The target is an ABM domain-containing protein from Bacteroidota, with the sequence: MINVIVTYTVNPGFVPSNKANIQKFLEDFKKLDPSTFEYKVFVKEDGVTFVHYSNYSNEEVQHEVLNVPSFKEFQKLRDESGLNGSHKVEFLQSIL

The starting binder is an antibody Fv: VH: EVQLQESGPGLVKPGGSLSLSCAASGFKFSLAEMSWVRQTPERGLEWVAYINDEGDKKYAPSTVKGRFTVSRDNAKNTLYLQMNSLTSEDTAVYYCAASRPYLDHYLFYWGQGTLVTVSS VL: DIQMTQSPASLSASVGDRVTITCRASENVRFKLAWYQQKPGKSPKLLVYNAQFLMEGVPSRFSGSGSGTDFSLTISSLQPEDFATYYCQHVYTFPFTFGSGTKLEIK

A model of the two together, with the target as the first chain:
Amino acid sequence: MINVIVTYTVNPGFVPSNKANIQKFLEDFKKLDPSTFEYKVFVKEDGVTFVHYSNYSNEEVQHEVLNVPSFKEFQKLRDESGLNGSHKVEFLQSIL
Amino acid sequence: EVQLQESGPGLVKPGGSLSLSCAASGFKFSLAEMSWVRQTPERGLEWVAYINDEGDKKYAPSTVKGRFTVSRDNAKNTLYLQMNSLTSEDTAVYYCAASRPYLDHYLFYWGQGTLVTVSS
Amino acid sequence: DIQMTQSPASLSASVGDRVTITCRASENVRFKLAWYQQKPGKSPKLLVYNAQFLMEGVPSRFSGSGSGTDFSLTISSLQPEDFATYYCQHVYTFPFTFGSGTKLEIK
């Protein structure tokens, strides 16, 4: 089981685009096997900091999810928008 | 546990060739981007090759471009470095290294290194 | 190619000291900067990514800072296990060049 948290802050003007791009890839993730992964996105109370939680049965599932075309496009547009070094990745271990 | 294990040390004369290998275990090798990094006391660490997961995208710096060729065999979980036209300046410890998802190009996993000596 | 100028080349210090190692890029690399630690006879170990974030298991006495062309790694209170060589590397565009290293020695 692979568990990941990704946190980043976007410029306020990019927030609507970021949300729209996230909606697109979450819709496309529905085409994948939902028993093999979980992907949730949150925004903090500041309205500009996003938290992505995901877990995957294995590396193959993770690779498949991360290579969905709409997800790759989301990453590209988010990164080009200017994250000012805020992109943080945490790899987590389950206590179960 | 992730392990990267380079082939044993090599000795070769100037102008010669040598092929290094790196055996990988503990992660899905076929899904990982891989690199070779070399090291000398004088020059420190030098990135010398990159190869993507499928093996169709490769880069090398100008210091070794055309002489060094990286390749991989995903069925054997093995990374390779073919080194041709070697000079004494290619004497170094050679490491294989891997990144992780989300940490693109940051070298998270490293082998123990193997010494290549180019000497008359 | 982007050149990484690291200083000092070597540094002698005592346990408990605060030290700072610097790294300058010849071009703007944004925040795409790594720090590695290498102990004698061992492989490099990634300490810091995106200029400022510590890898899991790295002690909080380490900190990275900077952006663009000027970066630093600070160790707030040296421990015996911190005596090693430290390298910066940018990961902005190919080729991903390293600094020349800073050897941190026990006084």
């Amino acid at each position: 089981m692979i568990n990941v948290i990704v946190t980043y802050t976007v410029n306020p003007g990019f927030v609507p685009s970021n949300k729209a791009n996230i909606q697109k890839f979450l819709e496309d993730f529905k085409k994948l096997d939902p028993s093999t992964f979980e992907y949730k996105v949150f925004v903090k109370e500041d309205g500009v900091t996003f938290v992505h939680y995901s877990n995957y049965s294995n590396e193959e599932v993770q690779h498949e999810v991360l290579n969905v075309p709409s997800f790759k496009e989301f990453q590209k547009l988010r990164d080009e928008s200017g994250l000012n070094g805020s992109h943080k990745v945490e790899f987590l271990q389950s206590i179960l | 546990e992730v392990q990267l294990q380079e082939s044993g040390p090599g000795l070769v004369k100037p102008g010669g060739s040598l092929s290094l290998s790196c055996a990988a275990s503990g992660f899905k090798f076929s899904l990982a981007e891989m690199s070779w990094v070399r090291q000398t006391p004088e020059r420190g660490l030098e990135w010398v090759a990159y190869i993507n997961d499928e093996g169709d995208k490769k880069y090398a710096p100008s210091t070794v471009k055309g002489r060094f060729t990286v390749s991989r065999d995903n069925a054997k979980n093995t990374l390779y470095l073919q080194m041709n036209s070697l000079t004494s300046e290619d004497t170094a410890v050679y490491y294989c290294a891997a990144s992780r998802p989300y940490l693109d190009h940051y070298l998270f996993y490293w082998g123990q290194g193997t010494l290549v000596t180019v000497s008359s | 190619d982007i050149q990484m100028t690291q200083s000092p080349a070597s540094l002698s210090a005592s346990v408990g000291d605060r030290v700072t190692i610097t790294c300058r890029a010849s071009e703007n690399v944004r925040f795409k900067l790594a720090w590695y630690q290498q102990k004698p006879g061992k492989s490099p170990k990634l300490l810091v990514y995106n200029a400022q974030f510590l890898m899991e298991g790295v002690p909080s006495r380490f900190s990275g800072s900077g952006s663009g062309t000027d970066f630093s790694l600070t160790i707030s209170s040296l421990q015996p296990e911190d005596f090693a060589t430290y390298y910066c590397q940018h990961v902005y565009t190919f080729p991903f060049t390293f600094g020349s290293g800073t050897k941190l020695e026990i006084k």

The site spans a strand surface (Val4, Val6, Tyr56, Lys88, Val89, Phe91), helical residues including Glu59, Glu60, Gln62, His63, Leu66, Lys72, Asp79 and Glu80, and a loop running from Gly82 to His87. At the start, the heavy chain meets the helix around Glu59 and the strand surface, while the light chain lies along the loop and the strand that follows it.

Binder residues carry H: or L: for the heavy or light chain and are numbered sequentially along each; target residues have no prefix. All structures and binding outcomes here come from computation, not measurement. Each trial modifies the template, meaning the best design so far, and is compared with it.

Trial 1 makes H:p.Lys28Asn + H:p.Arg100Leu, and predicted binding is far weaker. In the template, H:Lys28 of CDR-H1 forms a salt bridge with Glu60, rests against Glu59 and hydrogen-bonds to it through the backbone. H:Arg100 of CDR-H3 lies against Phe91. The variant, short of two positive charges, cannot be placed reliably on the target, and the loss cannot be assigned to either replacement.

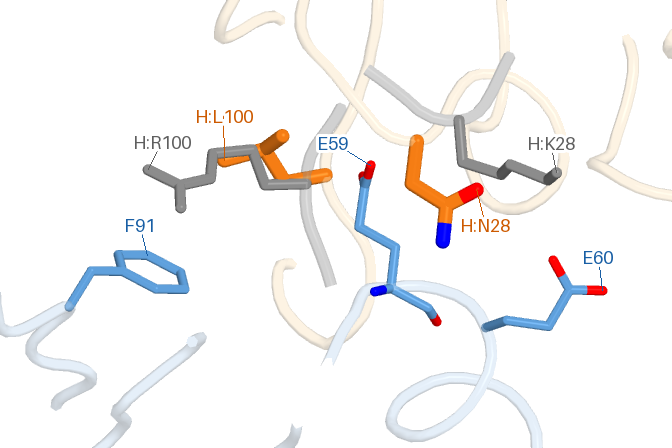
H:p.Lys28Asn + H:p.Arg100Leu near Glu59, Glu60 and Phe91, with old side chains in gray, new ones in orange and target residues in blue. These views use one predicted model apiece and draw its polar contacts as dashes; the text goes by what most predictions agree on, which may be fewer bonds.

In trial 2, L:p.Phe31Tyr is predicted to be neutral. Both rings at this CDR-L1 position pack against Asn84 and Gly85. The added hydroxyl finds no hydrogen-bond partner on the target, and the template keeps phenylalanine.

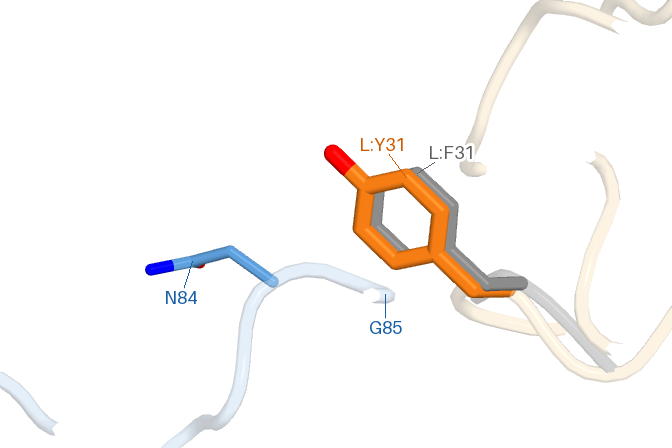
L:p.Phe31Tyr beside Asn84 and Gly85.

Trial 3, H:p.Arg100Tyr, is expected to give a much weaker binder, and no dependable pose emerges. An aromatic ring might seem a natural partner for Phe91, yet it does not substitute for arginine. The long, flexible chain or its positive charge may be needed, although the contacts do not say which.

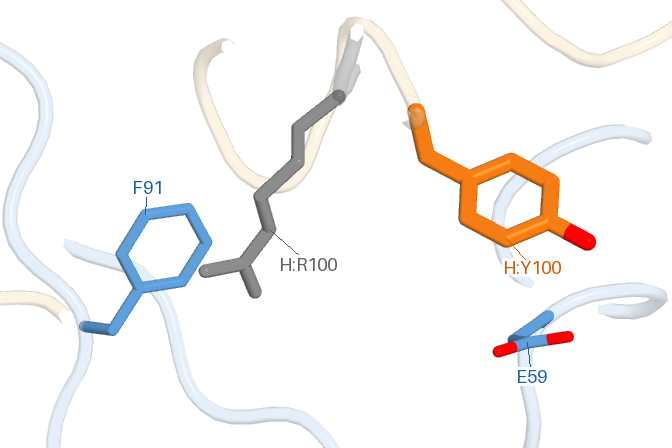
H:p.Arg100Tyr with Glu59 and Phe91.

With H:p.Leu103Asn in trial 4, predicted binding is weaker. This CDR-H3 leucine packs against Phe91, whereas the asparagine variant has an uncertain placement. A short polar amide probably makes a poor cover for a hydrophobic surface.

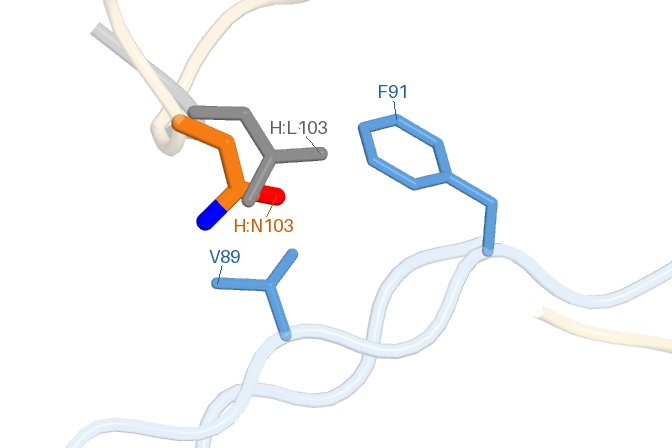
H:p.Leu103Asn near Val89 and Phe91.

Trial 5 combines H:p.Phe27Ala + H:p.Tyr102Asn + L:p.Asn50Ser and is predicted to be strongly deleterious. H:Phe27 only grazes Glu59, and L:Asn50 of CDR-L2 hydrogen-bonds to the His87 backbone. H:Tyr102 of CDR-H3 does much more, packing against Val4, Val6, Leu66, Val89 and Phe91 while hydrogen-bonding to Tyr56. Its loss is the obvious suspect for the variant's unsettled pose, but three simultaneous replacements cannot establish that.

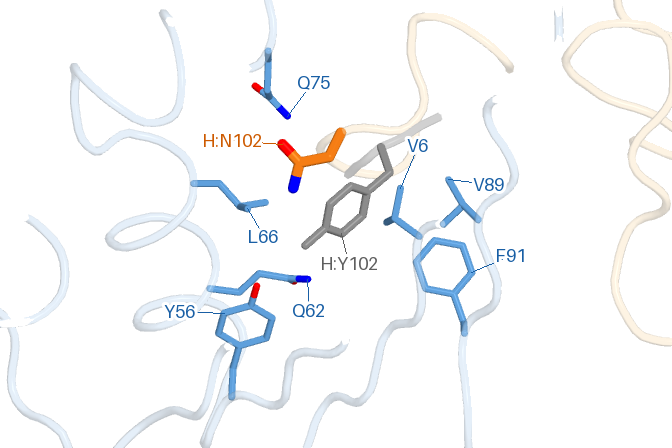
H:p.Tyr102Asn among target residues including Val6, Tyr56, Leu66, Val89 and Phe91.

For trial 6, H:p.Lys28Tyr + H:p.Tyr102Arg + L:p.Phe31Ala, predicted binding is much weaker. The replacements remove the lysine that pairs with Glu60, put a charge where a ring meets hydrophobic side chains, and strip away the ring beside Asn84 and Gly85. Any of these could contribute, and no trustworthy complex is available to separate them.

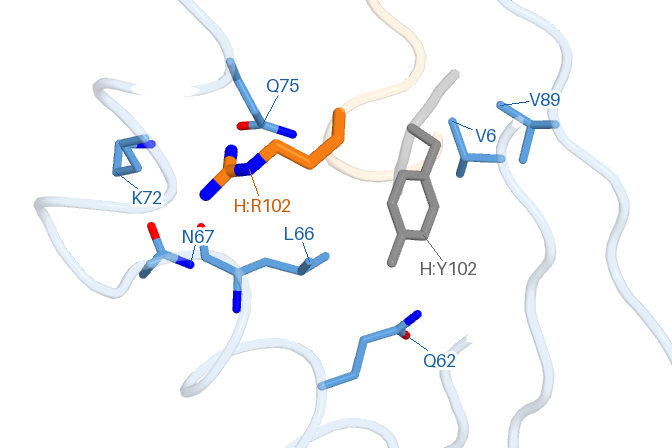
H:p.Tyr102Arg with neighbors including Val6, Gln62, Leu66 and Val89.

Trial 7 introduces H:p.Pro101Asn + H:p.Leu103Gly, and the result is expected to be a far weaker binder. H:Pro101 packs against Gln62 and H:Leu103 against Phe91 in the template; the variant's position is unresolved. Removing a proline and adding a glycine both free the backbone, so the pair may loosen CDR-H3 as well as reduce its nonpolar surface.

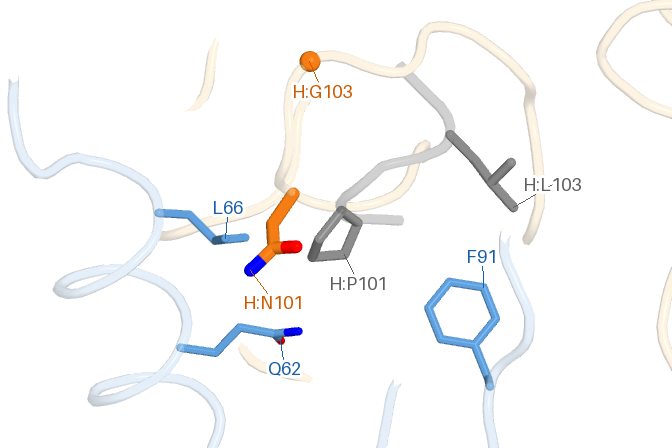
H:p.Pro101Asn + H:p.Leu103Gly near Gln62, Leu66 and Phe91.

L:p.Tyr49Leu, in trial 8, is predicted to be highly deleterious. L:Tyr49 is a framework residue, yet it reaches the target and hydrogen-bonds to the Val89 backbone. Leucine has neither the hydroxyl nor the reach of the ring, which plausibly explains why no convincing pose is found.

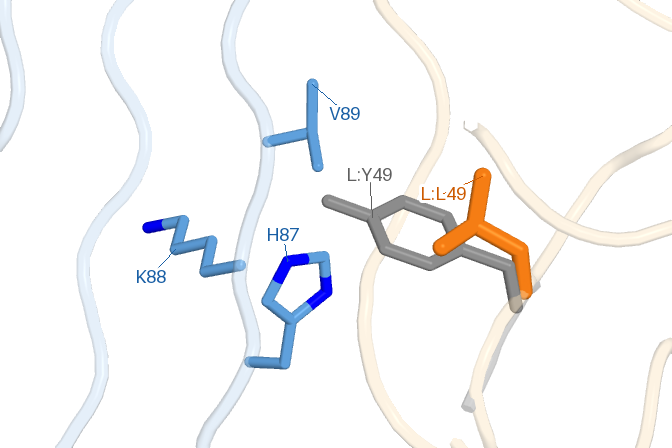
L:p.Tyr49Leu alongside His87, Lys88 and Val89.

Trial 9 is H:p.Tyr102Gly, for which predicted binding is far weaker. Glycine offers no side chain to the hydrophobic pocket or to Tyr56, and the complex is no longer well defined. Because this replacement stands alone, it supports the inference that H:Tyr102 anchors the interface.

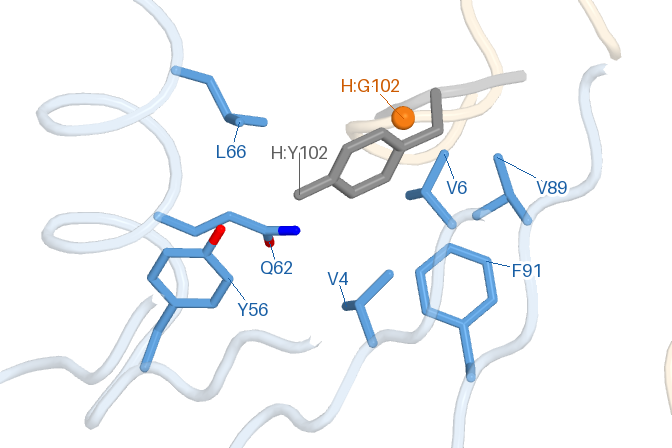
H:p.Tyr102Gly amid Val4, Val6, Tyr56, Gln62, Leu66, Val89 and Phe91.

In trial 10, H:p.Lys28Thr is predicted to be beneficial. Threonine gives up the salt bridge with Glu60, retains the packing and backbone hydrogen bond at Glu59, and adds another hydrogen bond to that glutamate. A short hydroxyl-bearing side chain may be cheaper to hold in place than a flexible lysine. The lysine is therefore dispensable, and this variant becomes the template.

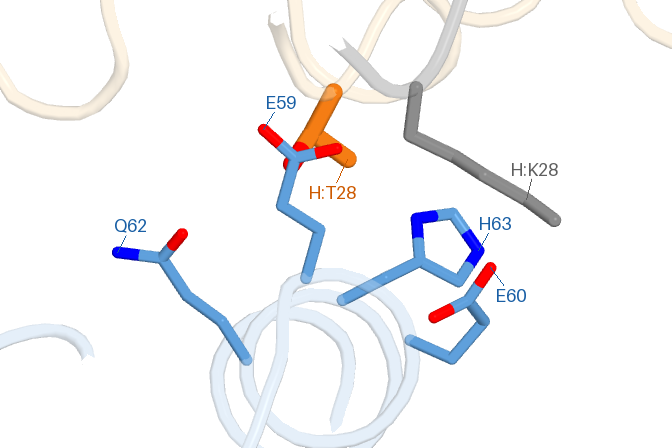
H:p.Lys28Thr with Glu59, Glu60, Gln62 and His63.

Trial 11 makes H:p.Arg100Glu + L:p.Phe31Ile + L:p.Tyr49Val and is expected to yield a much weaker binder. It reverses the charge beside Phe91 and exchanges two contacting rings for branched aliphatic groups, leaving no reliable pose. The result agrees with the single replacements at H:100 and L:49, but says little about L:31 itself.

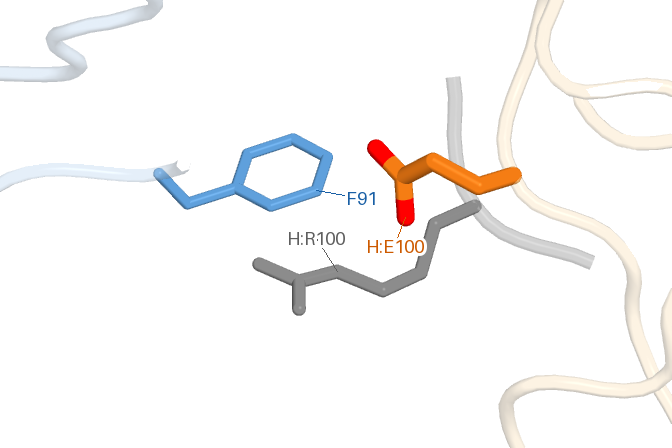
H:p.Arg100Glu beside Phe91.

With H:p.Leu103Tyr + L:p.Phe53Asn in trial 12, predicted binding is stronger. H:Leu103 touches Val89 in the current template, while the larger tyrosine covers both Val89 and Phe91. In CDR-L2, L:Phe53 lies against Ser86 and Lys88; asparagine instead packs on Gly85 and His87 and hydrogen-bonds to the His87 backbone. Each seems suited to its surroundings, a ring on nonpolar side chains and an amide on exposed backbone, though neither is tested alone.

The interface also shifts elsewhere. H:Asp104 gains a salt bridge with Lys72, and H:Asp53 hydrogen-bonds to His63, as in the starting design. L:Phe31 moves from Asn84 and Gly85 to Gly82, and L:Tyr49 loses its bond to Val89. Both replacements are carried forward.

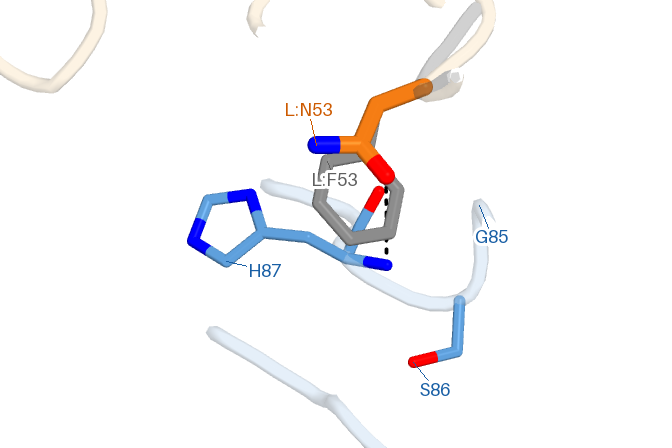
L:p.Phe53Asn next to Gly85, Ser86 and His87.

Trial 13, L:p.Gln52Glu, leaves predicted binding essentially unchanged. Either side chain at this CDR-L2 position packs against Asn84 and hydrogen-bonds to the backbone of Asn84 and Gly85. Both can accept hydrogen bonds and have similar reach, so the added charge appears to matter little. Glutamine stays.

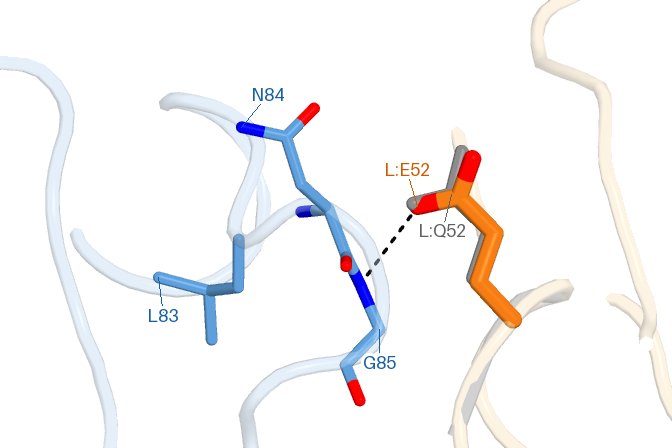
L:p.Gln52Glu beside Leu83, Asn84 and Gly85.

In trial 14, L:p.Arg30Lys is expected to make a stronger binder. The CDR-L1 arginine only brushes Glu80, whereas lysine packs against it and forms a salt bridge. Since the charge is the same, the gain probably reflects how well the side chain fits. L:Lys30 joins the template.

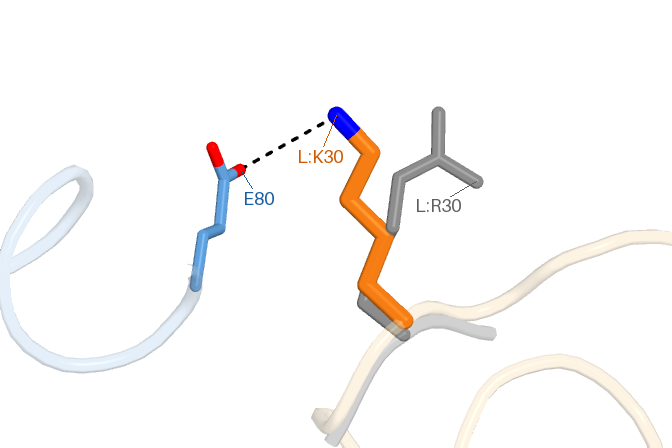
L:p.Arg30Lys with Glu80.

Trial 15 combines H:p.Tyr102Glu + L:p.Phe31Leu + L:p.Tyr49Ile, and predicted binding is far weaker. In this template, H:Tyr102 occupies its pocket and hydrogen-bonds to Gln62, L:Phe31 rests on Glu80 and Gly82, and L:Tyr49 packs against His87 with hydrogen bonds to its side chain and backbone. With all three rings gone, the binder has no clear placement. Burying a carboxylate is likely to be costly, but the individual effects are unknown.

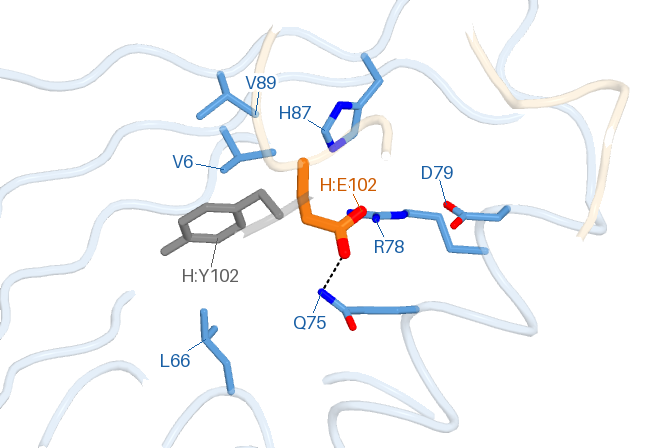
H:p.Tyr102Glu with residues including Val6, Leu66, Asp79 and Val89.

The pair in trial 16, H:p.Tyr103Phe + L:p.Asn50Arg, is predicted to be strongly deleterious. Phenylalanine preserves the packing on Val89 and Phe91. L:Asn50 now rests against Asp79, and arginine adds a salt bridge there and a hydrogen bond to His87, but also approaches the positive Arg78. Meanwhile, H:Asp104 loses its salt bridge with Lys72 and sits near the negative Asp79. These like-charge encounters may outweigh the new bonds, although a role for the missing tyrosine hydroxyl cannot be excluded.

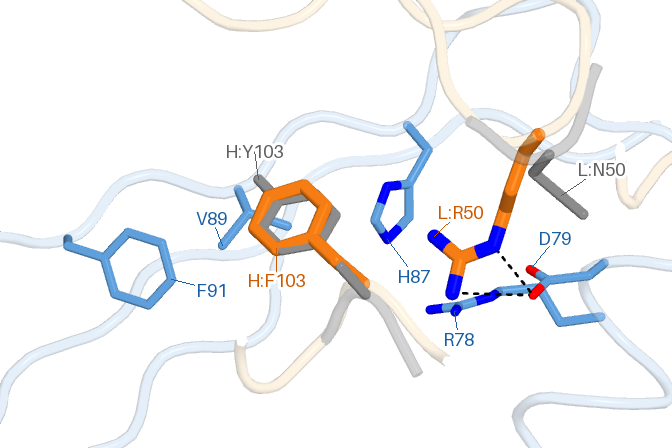
H:p.Tyr103Phe + L:p.Asn50Arg with Arg78, Asp79, His87, Val89 and Phe91.

For trial 17, H:p.Ser30Lys + H:p.Ser99Asp + L:p.Phe31Tyr, predicted binding is stronger. H:Ser30 in CDR-H1 has no lasting target contact, whereas lysine packs against Glu60 and forms a salt bridge, restoring the kind of pairing given up in trial 10. Neither residue at H:99 contacts the target steadily, and L:Tyr31 keeps the packing on Glu80 and Gly82. The lysine offers the most visible explanation, but its effect is not isolated. All three replacements enter the template.

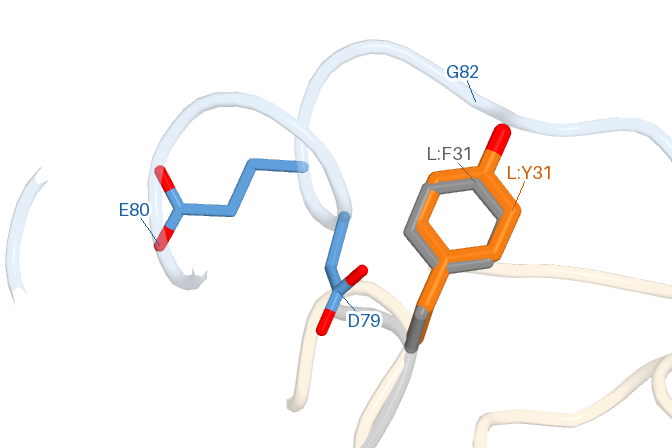
L:p.Phe31Tyr near Asp79, Glu80 and Gly82.

Trial 18 makes H:p.Tyr102Asp, which is expected to be a far weaker binder. Aspartate is too short and polar to reproduce the ring's packing, and the variant settles into no credible pose. As with every other replacement tried here, the likely problem is losing the aromatic group that fills the pocket.

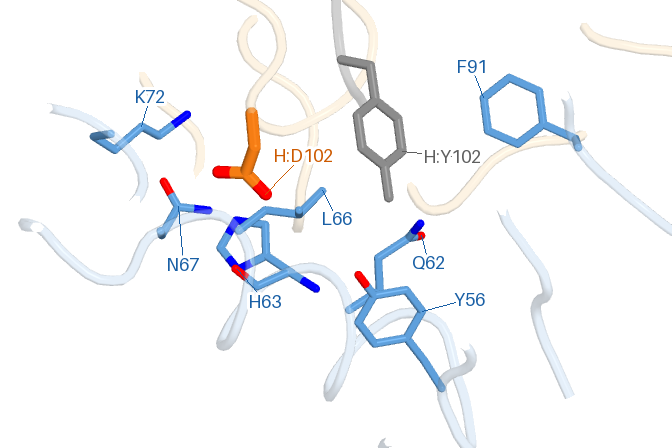
H:p.Tyr102Asp with residues including Tyr56, Gln62, Leu66 and Phe91.

The best design overall is the template from trial 17. It carries H:p.Lys28Thr + H:p.Ser30Lys + H:p.Ser99Asp + H:p.Leu103Tyr + L:p.Arg30Lys + L:p.Phe31Tyr + L:p.Phe53Asn. Its predicted binding is far stronger than that of the starting design, and its interface is modelled with confidence.

Its sequence is: VH: EVQLQESGPGLVKPGGSLSLSCAASGFTFKLAEMSWVRQTPERGLEWVAYINDEGDKKYAPSTVKGRFTVSRDNAKNTLYLQMNSLTSEDTAVYYCAADRPYYDHYLFYWGQGTLVTVSS VL: DIQMTQSPASLSASVGDRVTITCRASENVKYKLAWYQQKPGKSPKLLVYNAQNLMEGVPSRFSGSGSGTDFSLTISSLQPEDFATYYCQHVYTFPFTFGSGTKLEIK

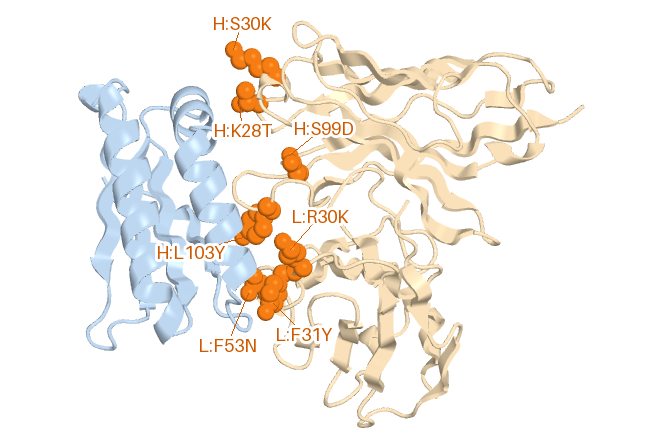
The whole final complex, with the target in pale blue, the binder in pale orange and side chains that differ from the start as orange spheres.

For this target, the predictions favor an aromatic core from CDR-H3: tyrosine at H:102 in the pocket of Val4, Val6, Leu66, Val89 and Phe91, a large ring such as tyrosine at H:103 over Val89 and Phe91, and arginine retained at H:100. Along the loop, they favor tyrosine at L:49 and, with less direct evidence, asparagine at L:53 to hydrogen-bond with His87. L:52 accepts glutamine or glutamate, and L:31 phenylalanine or tyrosine.

At the charged rim, the favored design places threonine at H:28 against Glu59, lysines at H:30 and L:30 against Glu60 and Glu80, and aspartate at H:104 against Lys72. The predictions argue against small or charged residues at H:102, a small polar residue at H:103 and an aliphatic one at L:49. They also suggest avoiding a new salt bridge that brings like charges together, as arginine at L:50 does beside Arg78.